# Shaping a nanobody against a PPOX class oxidoreductase

The binder covers a surface of loops, helices and a little strand, where aromatic side chains and a methionine lie among many acidic residues. This surface belongs to a PPOX class F420-dependent oxidoreductase from unclassified Halobacteriales.

Target sequence: MAEDIPAQYHDLFDEPNFATFATKMPAGTPQQTVVWVDREERESVDRVLVNTERGRQKERNVQRDPLVGVCIIDPEDGYRYVSVRGRVEEVTAEGADDHADMLARQYMDVEEYPSREEEEGDRVVLRVEPLRVTGTESA

Starting nanobody (VHH): QVQLQESGGGLVQPGGSLRLSCAASGSIAGILSLGWYRQPPGKQREWVATIEFVGKLYYADSVKGRFAISRDNAKNTVYLQMNDLKPEDTAVYYCNAVKGSEKSWGQGTQVTVSS

Backbone model:
């Protein structure tokens, strides 16, 4: 059922780029938010990681319905993109602070994620198993 | 390449205010964040404030409530409004931009807070 992320799109996940993250609201309508993202290497099928605060709407949405979408458009070429339809297989606080720090270094060039002390909920990692991966490669 | 130019530094008395500017030029499409760092005399460079291009603002604890970061997208410029300045705010202030794996820095502007 899982589908791996083709190597031609790895840079879109591995370099810091804004991603759109789609989840389902209780009424079934989509919610889309802009998120930081990275790729977790696995022996079989890599995972997409999204870091958020427990209790945010996107986190509540995936607890109820784990089906999600992730889309990254190449900021230098709007015709190049990757789109992942996936399932959140895990929501975990384990390692989530270290993960947020790593993303803050990549996306903001700061050593530690600066908002942790002001946040009311734990940081969590949403680990997404890709079910289908599509995209357009520019020539 | 992203080029950054800071301005607005100077000498100010404790309790005073300054507004720093950072003008971005060059290949600026795709910038993820713009921020301010400072290097106090004899110390390492430390983070001050950041604005993500999606609008989220972040501040170091030492400046919360006194400093405000903002931007003018039409001018590709980020500002740091510094109020209630203290001698410990004395530093060279640097602008920083993140775009993909590229990290760009300005040349710095000196802020001196002294009686």
């Amino acid at each position: 059922m899982a589908e791996d992320i083709p190597a031609q799109y790895h840079d879109l996940f591995d370099e810091p780029n804004f991603a759109t993250f789609a989840t389902k609201m209780p009424a079934g309508t989509p919610q889309q938010t802009v998120v930081w993202v990275d790729r977790e290497e696995r022996e079989s099928v890599d995972r997409v990681l999204v870091n958020t605060e427990r209790g945010r709407q996107k986190e509540r949405n995936v607890q109820r319905d784990p089906l999600v979408g992730v889309c990254i458009i190449d900021p230098e070429d709007g015709y190049r993109y990757v789109s992942v339809r996936g399932r959140v297989e895990e929501v975990t606080a384990e390692g989530a602070d270290d993960h947020a720090d790593m993303l803050a270094r990549q996306y903001m060039d700061v050593e530690e994620y600066p908002s942790r002390e002001e946040e009311e909920g734990d940081r969590v990692v949403l680990r997404v198993e890709p079910l289908r991966v599509t995209g357009t490669e520019s020539a | 390449q992203v080029q950054l130019q800071e301005s607005g530094g100077g000498l100010v008395q404790p309790g005073g205010s300054l507004r720093l500017s950072c003008a971005a030029s060059g290949s600026i499409a795709g910038i993820l964040s713009l921020g301010w760092y400072r290097q106090p005399p004899g110390k390492q460079r430390e983070w001050v404030a950041t604005i993500e291009f999606v609008g989220k603002l972040y501040y170091a604890d030492s400046v919360k409530g006194r400093f405000a970061i903002s931007r003018d997208n039409a001018k590709n410029t980020v500002y740091l409004q510094m109020n209630d300045l203290k001698p410990e705010d004395t530093a060279v202030y640097y602008c920083n931009a993140v775009k993909g794996s590229e990290k760009s820095w300005g040349q710095g502007t000196q802020v001196t807070v002294s009686s």

Numbering runs sequentially along each chain, without an antibody scheme. All structures and binding outcomes here are computed, not measured. Each mutant is built on, and compared with, the best design so far, called the template.

## L32F

Would L32F hurt the binder's predicted grip on the target?

Yes, it weakens predicted binding, and the template stays. In CDR1, leucine lies against the target's P16, N17, F18 and Y107, and phenylalanine meets the same residues. The contacts do not explain the loss, though a larger, stiffer side chain may fit less comfortably.

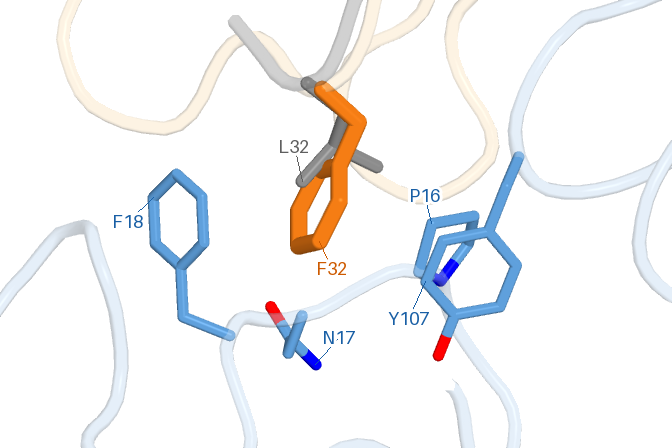
L32F beside target P16, N17, F18 and Y107, with the old side chain gray, the new one orange and the target's residues blue. Throughout, dashed lines are the polar contacts of just the one model drawn; the text follows the consensus of the predictions, so the two can differ.

## Y58G and S101R

Will Y58G with S101R let the modelled binder engage the target more strongly?

Yes, stronger binding is predicted, and this mutant becomes the template. In CDR2, tyrosine rests on the target's M108, Y113, P114 and S115, whereas glycine only grazes M108 and P114. The binder's E52 now reaches target F18 and M108, and its K56 reaches target Y113, while its W47 leaves target P114.

In CDR3, serine only skims target E15 and P16, but arginine settles against E15, plausibly suiting its negative charge. Neither mutation can be credited alone.

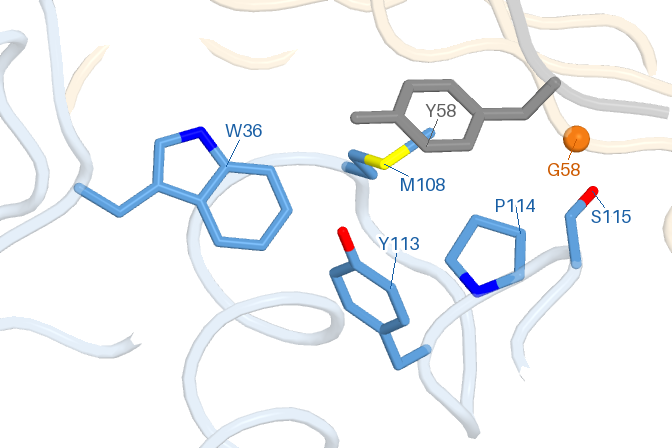
Y58G among target W36, M108, Y113, P114 and S115.

## L32F and K103R

Is the target expected to be bound less tightly after L32F and K103R?

Yes, far less tightly by prediction, so both are dropped. In the template, L32 sits on the target patch around P16 and F18, and K103 in CDR3 forms a salt bridge with target D109. The mutant cannot be placed reliably. Arginine keeps the charge and phenylalanine has already fared poorly alone, so suspicion leans toward L32F.

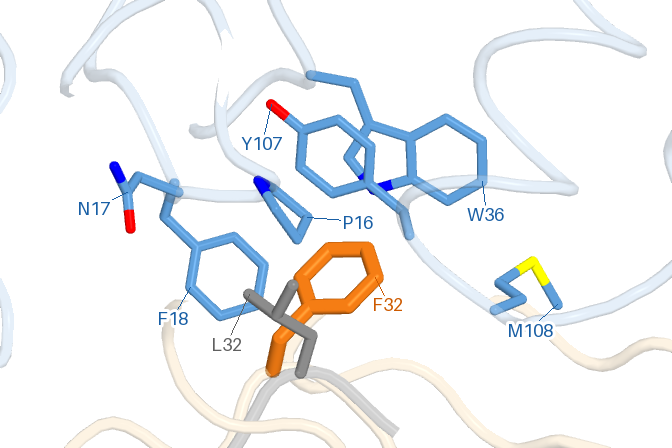
L32F with target P16, N17, F18, W36, Y107 and M108.

## L32T and G100T

Is predicted binding gained or reduced with L32T and G100T?

It is reduced, and the template stands. The binder's T32 keeps target P16, F18 and Y107, loses N17, and adds a hydrogen bond to the Y107 backbone. In CDR3, G100 only brushes target P16 and Q106, while T100 leans on target E15. The new contacts do not explain the decline, though burying polar groups can cost more than it returns.

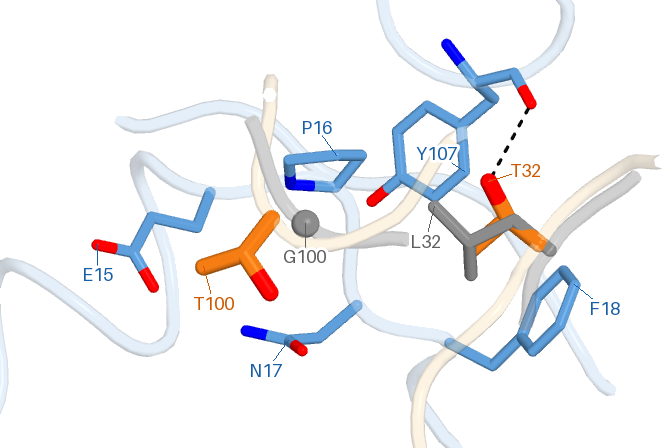
L32T and G100T near target E15, P16, N17, F18 and Y107.

## T50L and R101Y

Do T50L and R101Y do anything to predicted binding at all?

Yes, they weaken it greatly, and neither is kept. The template's T50, in CDR2, touches target M108, and its R101 touches target E15. No dependable complex emerges for the mutant. Leucine may crowd the methionine, or the missing positive charge may matter on this acidic surface.

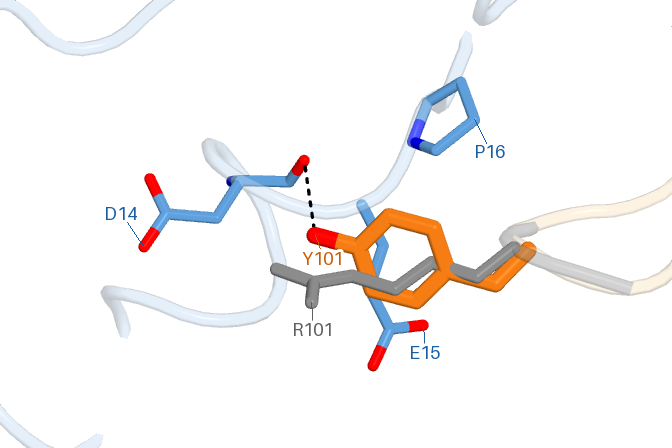
R101Y beside target D14, E15 and P16.

## L32S and K103S

Are L32S and K103S favourable or unfavourable for predicted binding?

They are strongly unfavourable and are discarded. The mutant's position on the target is uncertain, but serine offers little of leucine's nonpolar surface to target P16 and F18, and it cannot reproduce lysine's salt bridge to target D109. Either loss could contribute.

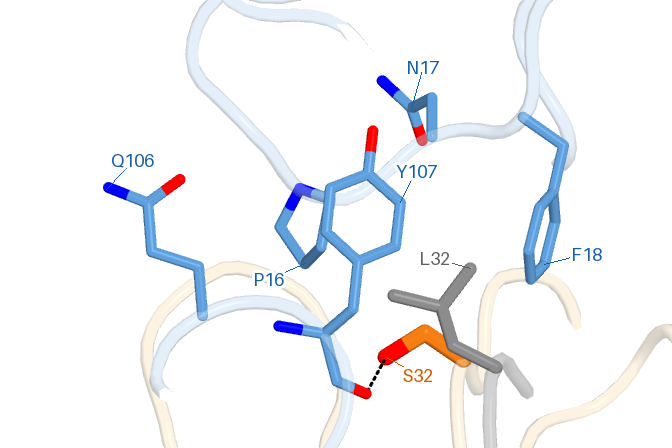
L32S with target P16, N17, F18, Q106 and Y107.

## A29S, L32A and K103R

Would A29S, L32A and K103R together hurt the modelled grip?

No, they improve predicted binding, and all three enter the template. The binder's R103 keeps the salt bridge to target D109 and adds a hydrogen bond to the backbone of target R105, as arginine's broad head group allows. Its A32 retains target P16 and F18 but gives up N17 and Y107. Position 29, in CDR1, skims target P75 and E76 before and after, and binder R101 slips off target E15.

The added bond is a plausible cause, though it is not isolated. Since K103R fares badly alongside L32F, its partner mutations evidently matter.

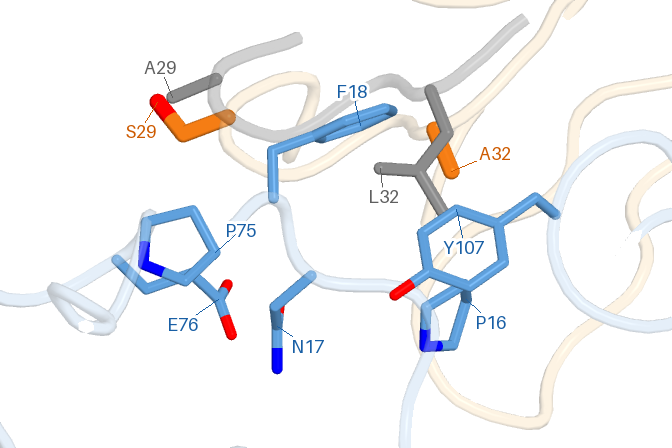
L32A and A29S with target P16, N17, F18, P75, E76 and Y107.

## G30Y and V98H

Will G30Y and V98H let the modelled binder engage more strongly?

No, much weaker binding is predicted, and the template stays. Its G30, in CDR1, hardly reaches target P75, while its V98, in CDR3, sits against target D109. Both replacements are larger and might obstruct a close approach, but there is no trustworthy arrangement to confirm this.

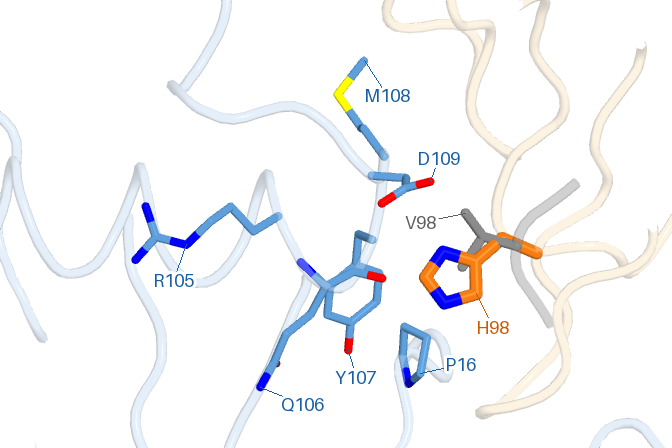
V98H among target P16, R105, Q106, Y107, M108 and D109.

## L57S and R103H

Will the target be bound less tightly in the prediction after L57S and R103H?

Yes, the computed hold is far looser, so neither is retained. Histidine still touches and hydrogen-bonds to target D109, but the salt bridge and the bond to the backbone of target R105 vanish, as fits a shorter, mostly neutral side chain. Position 57, in CDR2, only grazes target M108, P114 and S115 either way. However, the binder's neighbouring K56 loses target W36 and Y113, so L57S may share the blame.

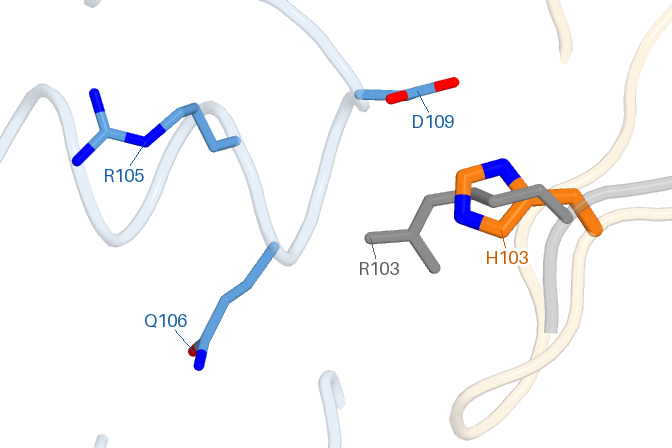
R103H beside target R105, Q106 and D109.

## T50E and F53I

Is computed binding gained or reduced with T50E and F53I?

It is sharply reduced, and the template is unchanged. In its CDR2, T50 rests on target M108 and F53 on target F18. The mutant has no reliable placement. Glutamate would bring negative charge beside a nonpolar methionine and near target D109, while isoleucine removes a pairing of aromatic rings.

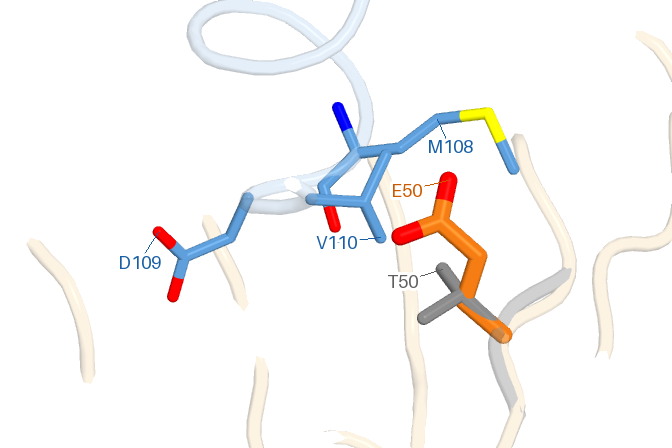
T50E, laid onto the template's pose, near target M108, D109 and V110.

## G30D and F53L

Do G30D and F53L affect predicted binding at all?

Yes, they weaken it severely, and both are dropped. The template's G30 lies just within reach of target P75, and its F53 meets target F18. The new contacts are unknown because the modelled complex is uncertain. Leucine may replace the ring poorly, and aspartate may restrict the loop or be repelled by the acidic surface.

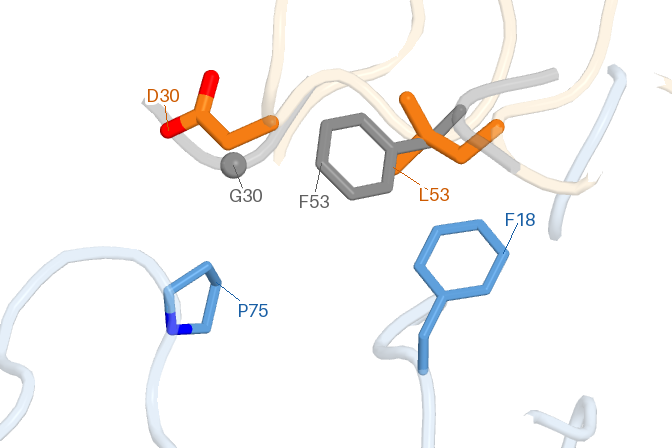
F53L and G30D, laid onto the template's pose, with target F18 and P75.

## G58W

Is G58W favourable or unfavourable for predicted binding?

It is favourable, and this mutant becomes the template. Glycine scarcely meets target M108 and P114, whereas tryptophan lies against both, plus target W36 and Y113. The binder's W47 regains target P114 and its K64 forms a salt bridge with target E118, although its D61 also nears that like charge. Binder E52 loses target M108, and binder K56 loses its contact with target W36 and its hydrogen bond to target Y113.

This lone mutation earns the credit, probably because its broad ring covers a nonpolar patch. The earlier gain with Y58G and S101R therefore need not mean that this position prefers a small residue.

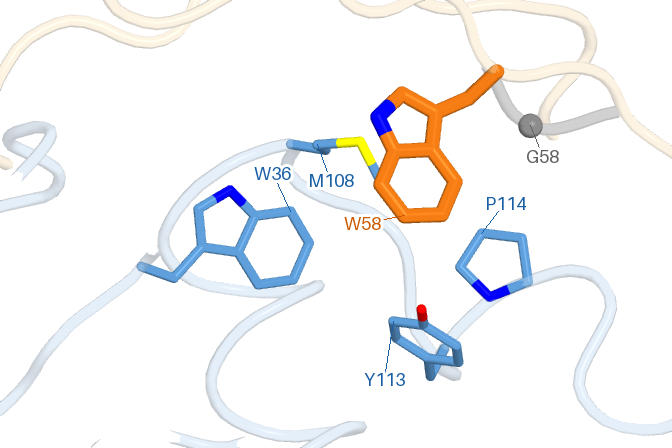
G58W among target W36, M108, Y113 and P114.

## S33R

Would S33R hurt the binder's predicted grip?

Yes, it weakens predicted binding greatly, so serine stays. This CDR1 residue hydrogen-bonds to the backbone of target Y107. The mutant yields no credible complex, but such a bond implies a close approach, which may leave no room for arginine.

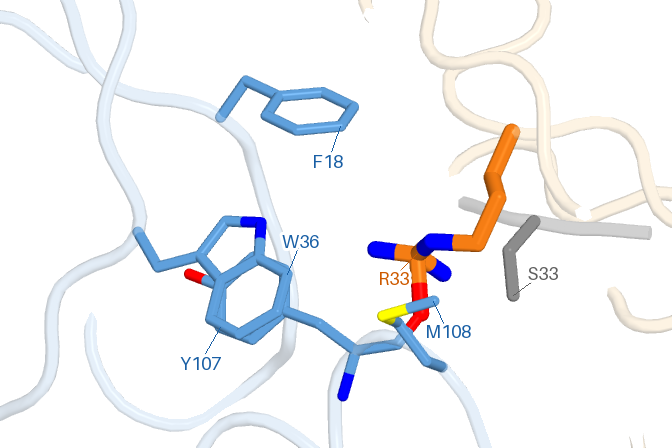
S33R with target F18, W36, Y107 and M108.

## S33G, V98N and K99G

Will S33G, V98N and K99G let the modelled binder engage more strongly?

No, predicted binding is far weaker, and none is kept. In the template, S33 bonds to the backbone of target Y107, V98 lies along target Y107, M108 and D109, and K99 in CDR3 forms a salt bridge with target E76. The mutant sheds a hydroxyl and a charge and turns a nonpolar contact polar. With its placement uncertain, these effects cannot be separated.

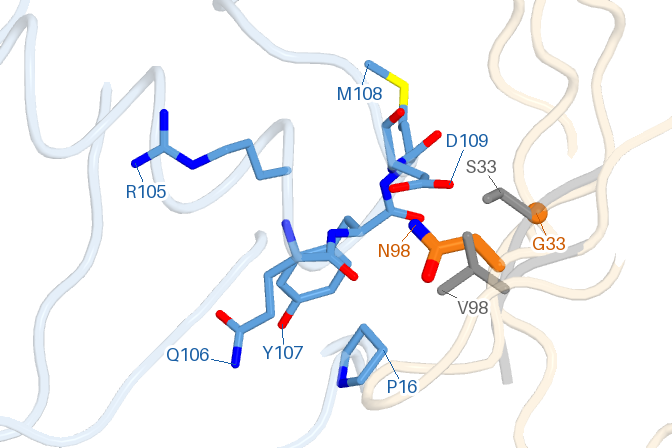
V98N and S33G, laid onto the template's pose, near target P16 and R105 through D109.

## F53I and N96P

Is the target expected to be bound less tightly after F53I and N96P?

Yes, predicted binding is far looser, and the template remains. Isoleucine still touches target F18, as phenylalanine does. In CDR3, asparagine's hydrogen bond to target D109 disappears, and proline finds no lasting contact. Binder V54 also leaves target V34, and binder R103 loses its bond to the backbone of target R105. Proline may distort CDR3, though F53I could contribute too.

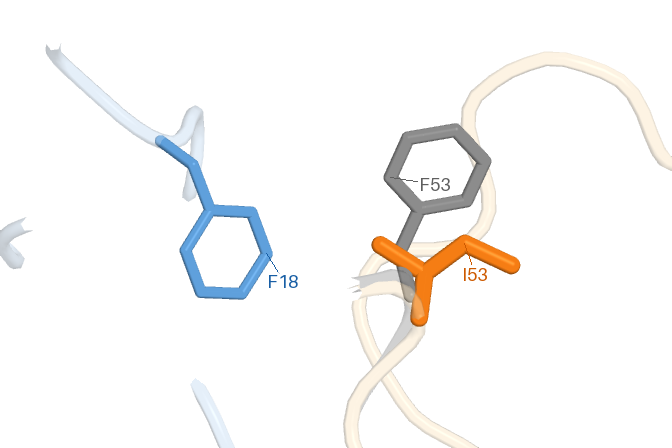
F53I beside target F18.

## W58L, K99R and R103N

Is predicted binding gained or reduced with W58L, K99R and R103N?

It is greatly reduced, so all three are discarded. No reliable structure shows the new contacts. Leucine probably covers less of target W36, M108, Y113 and P114 than tryptophan does. Asparagine lacks arginine's charge for target D109 and may not reach the backbone of target R105 and Q106. K99R at least preserves the charge that pairs with target E76.

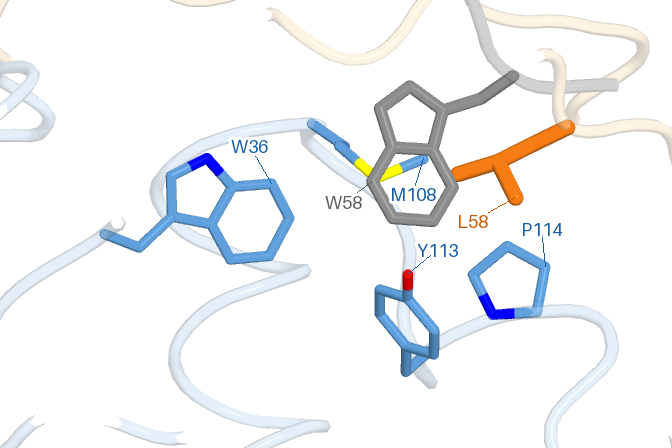
W58L among target W36, M108, Y113 and P114.

## S33Q

Does S33Q do anything to predicted binding at all?

Yes, it weakens it markedly and is not kept. Glutamine can form hydrogen bonds, yet the mutant cannot be placed with confidence. As with arginine, the likely trouble is excess length where serine bonds to the backbone of target Y107.

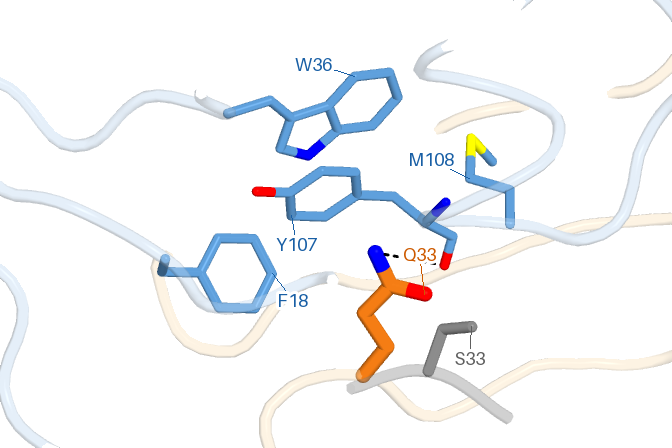
S33Q with target F18, W36, Y107 and M108.

## What the target wants from a binder

The best design carries A29S, L32A, Y58W, S101R and K103R. It is predicted to bind far better than the starting nanobody, with a confidently modelled interface.

Final sequence: QVQLQESGGGLVQPGGSLRLSCAASGSISGIASLGWYRQPPGKQREWVATIEFVGKLWYADSVKGRFAISRDNAKNTVYLQMNDLKPEDTAVYYCNAVKGRERSWGQGTQVTVSS

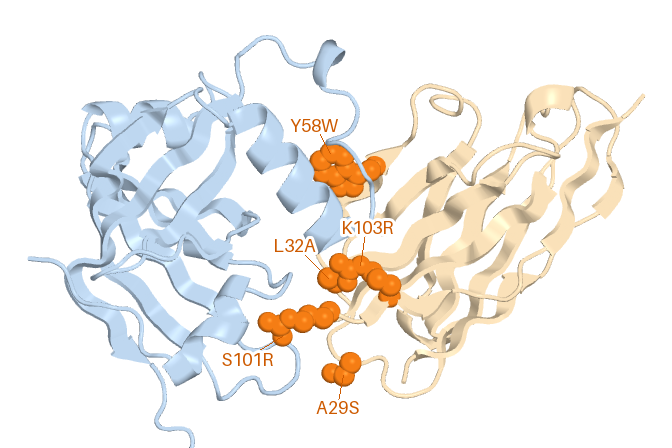
The whole final complex, with the target pale blue, the binder pale orange and side chains that differ from the start as orange spheres.

The predictions favour tryptophan at binder position 58, covering target W36, M108, Y113 and P114. They also favour positive charge facing the target's acids: binder R103 with target D109 and the nearby backbone, supported by binder K99 and K64 with target E76 and E118, respectively. In CDR1, small residues suit the best design, with alanine at 32 against target P16 and serine at 33 bonding to the backbone of target Y107.

The binder's T50 on target M108, aromatic F53 on target F18, hydrogen-bonding N96 at target D109 and compact, nonpolar V98 all look worth keeping, although they are only mutated in combination. The predictions argue against phenylalanine at binder position 32 and long side chains at 33. More tentatively, they disfavour added acids, proline at 96 and loss of the positive charge at 103.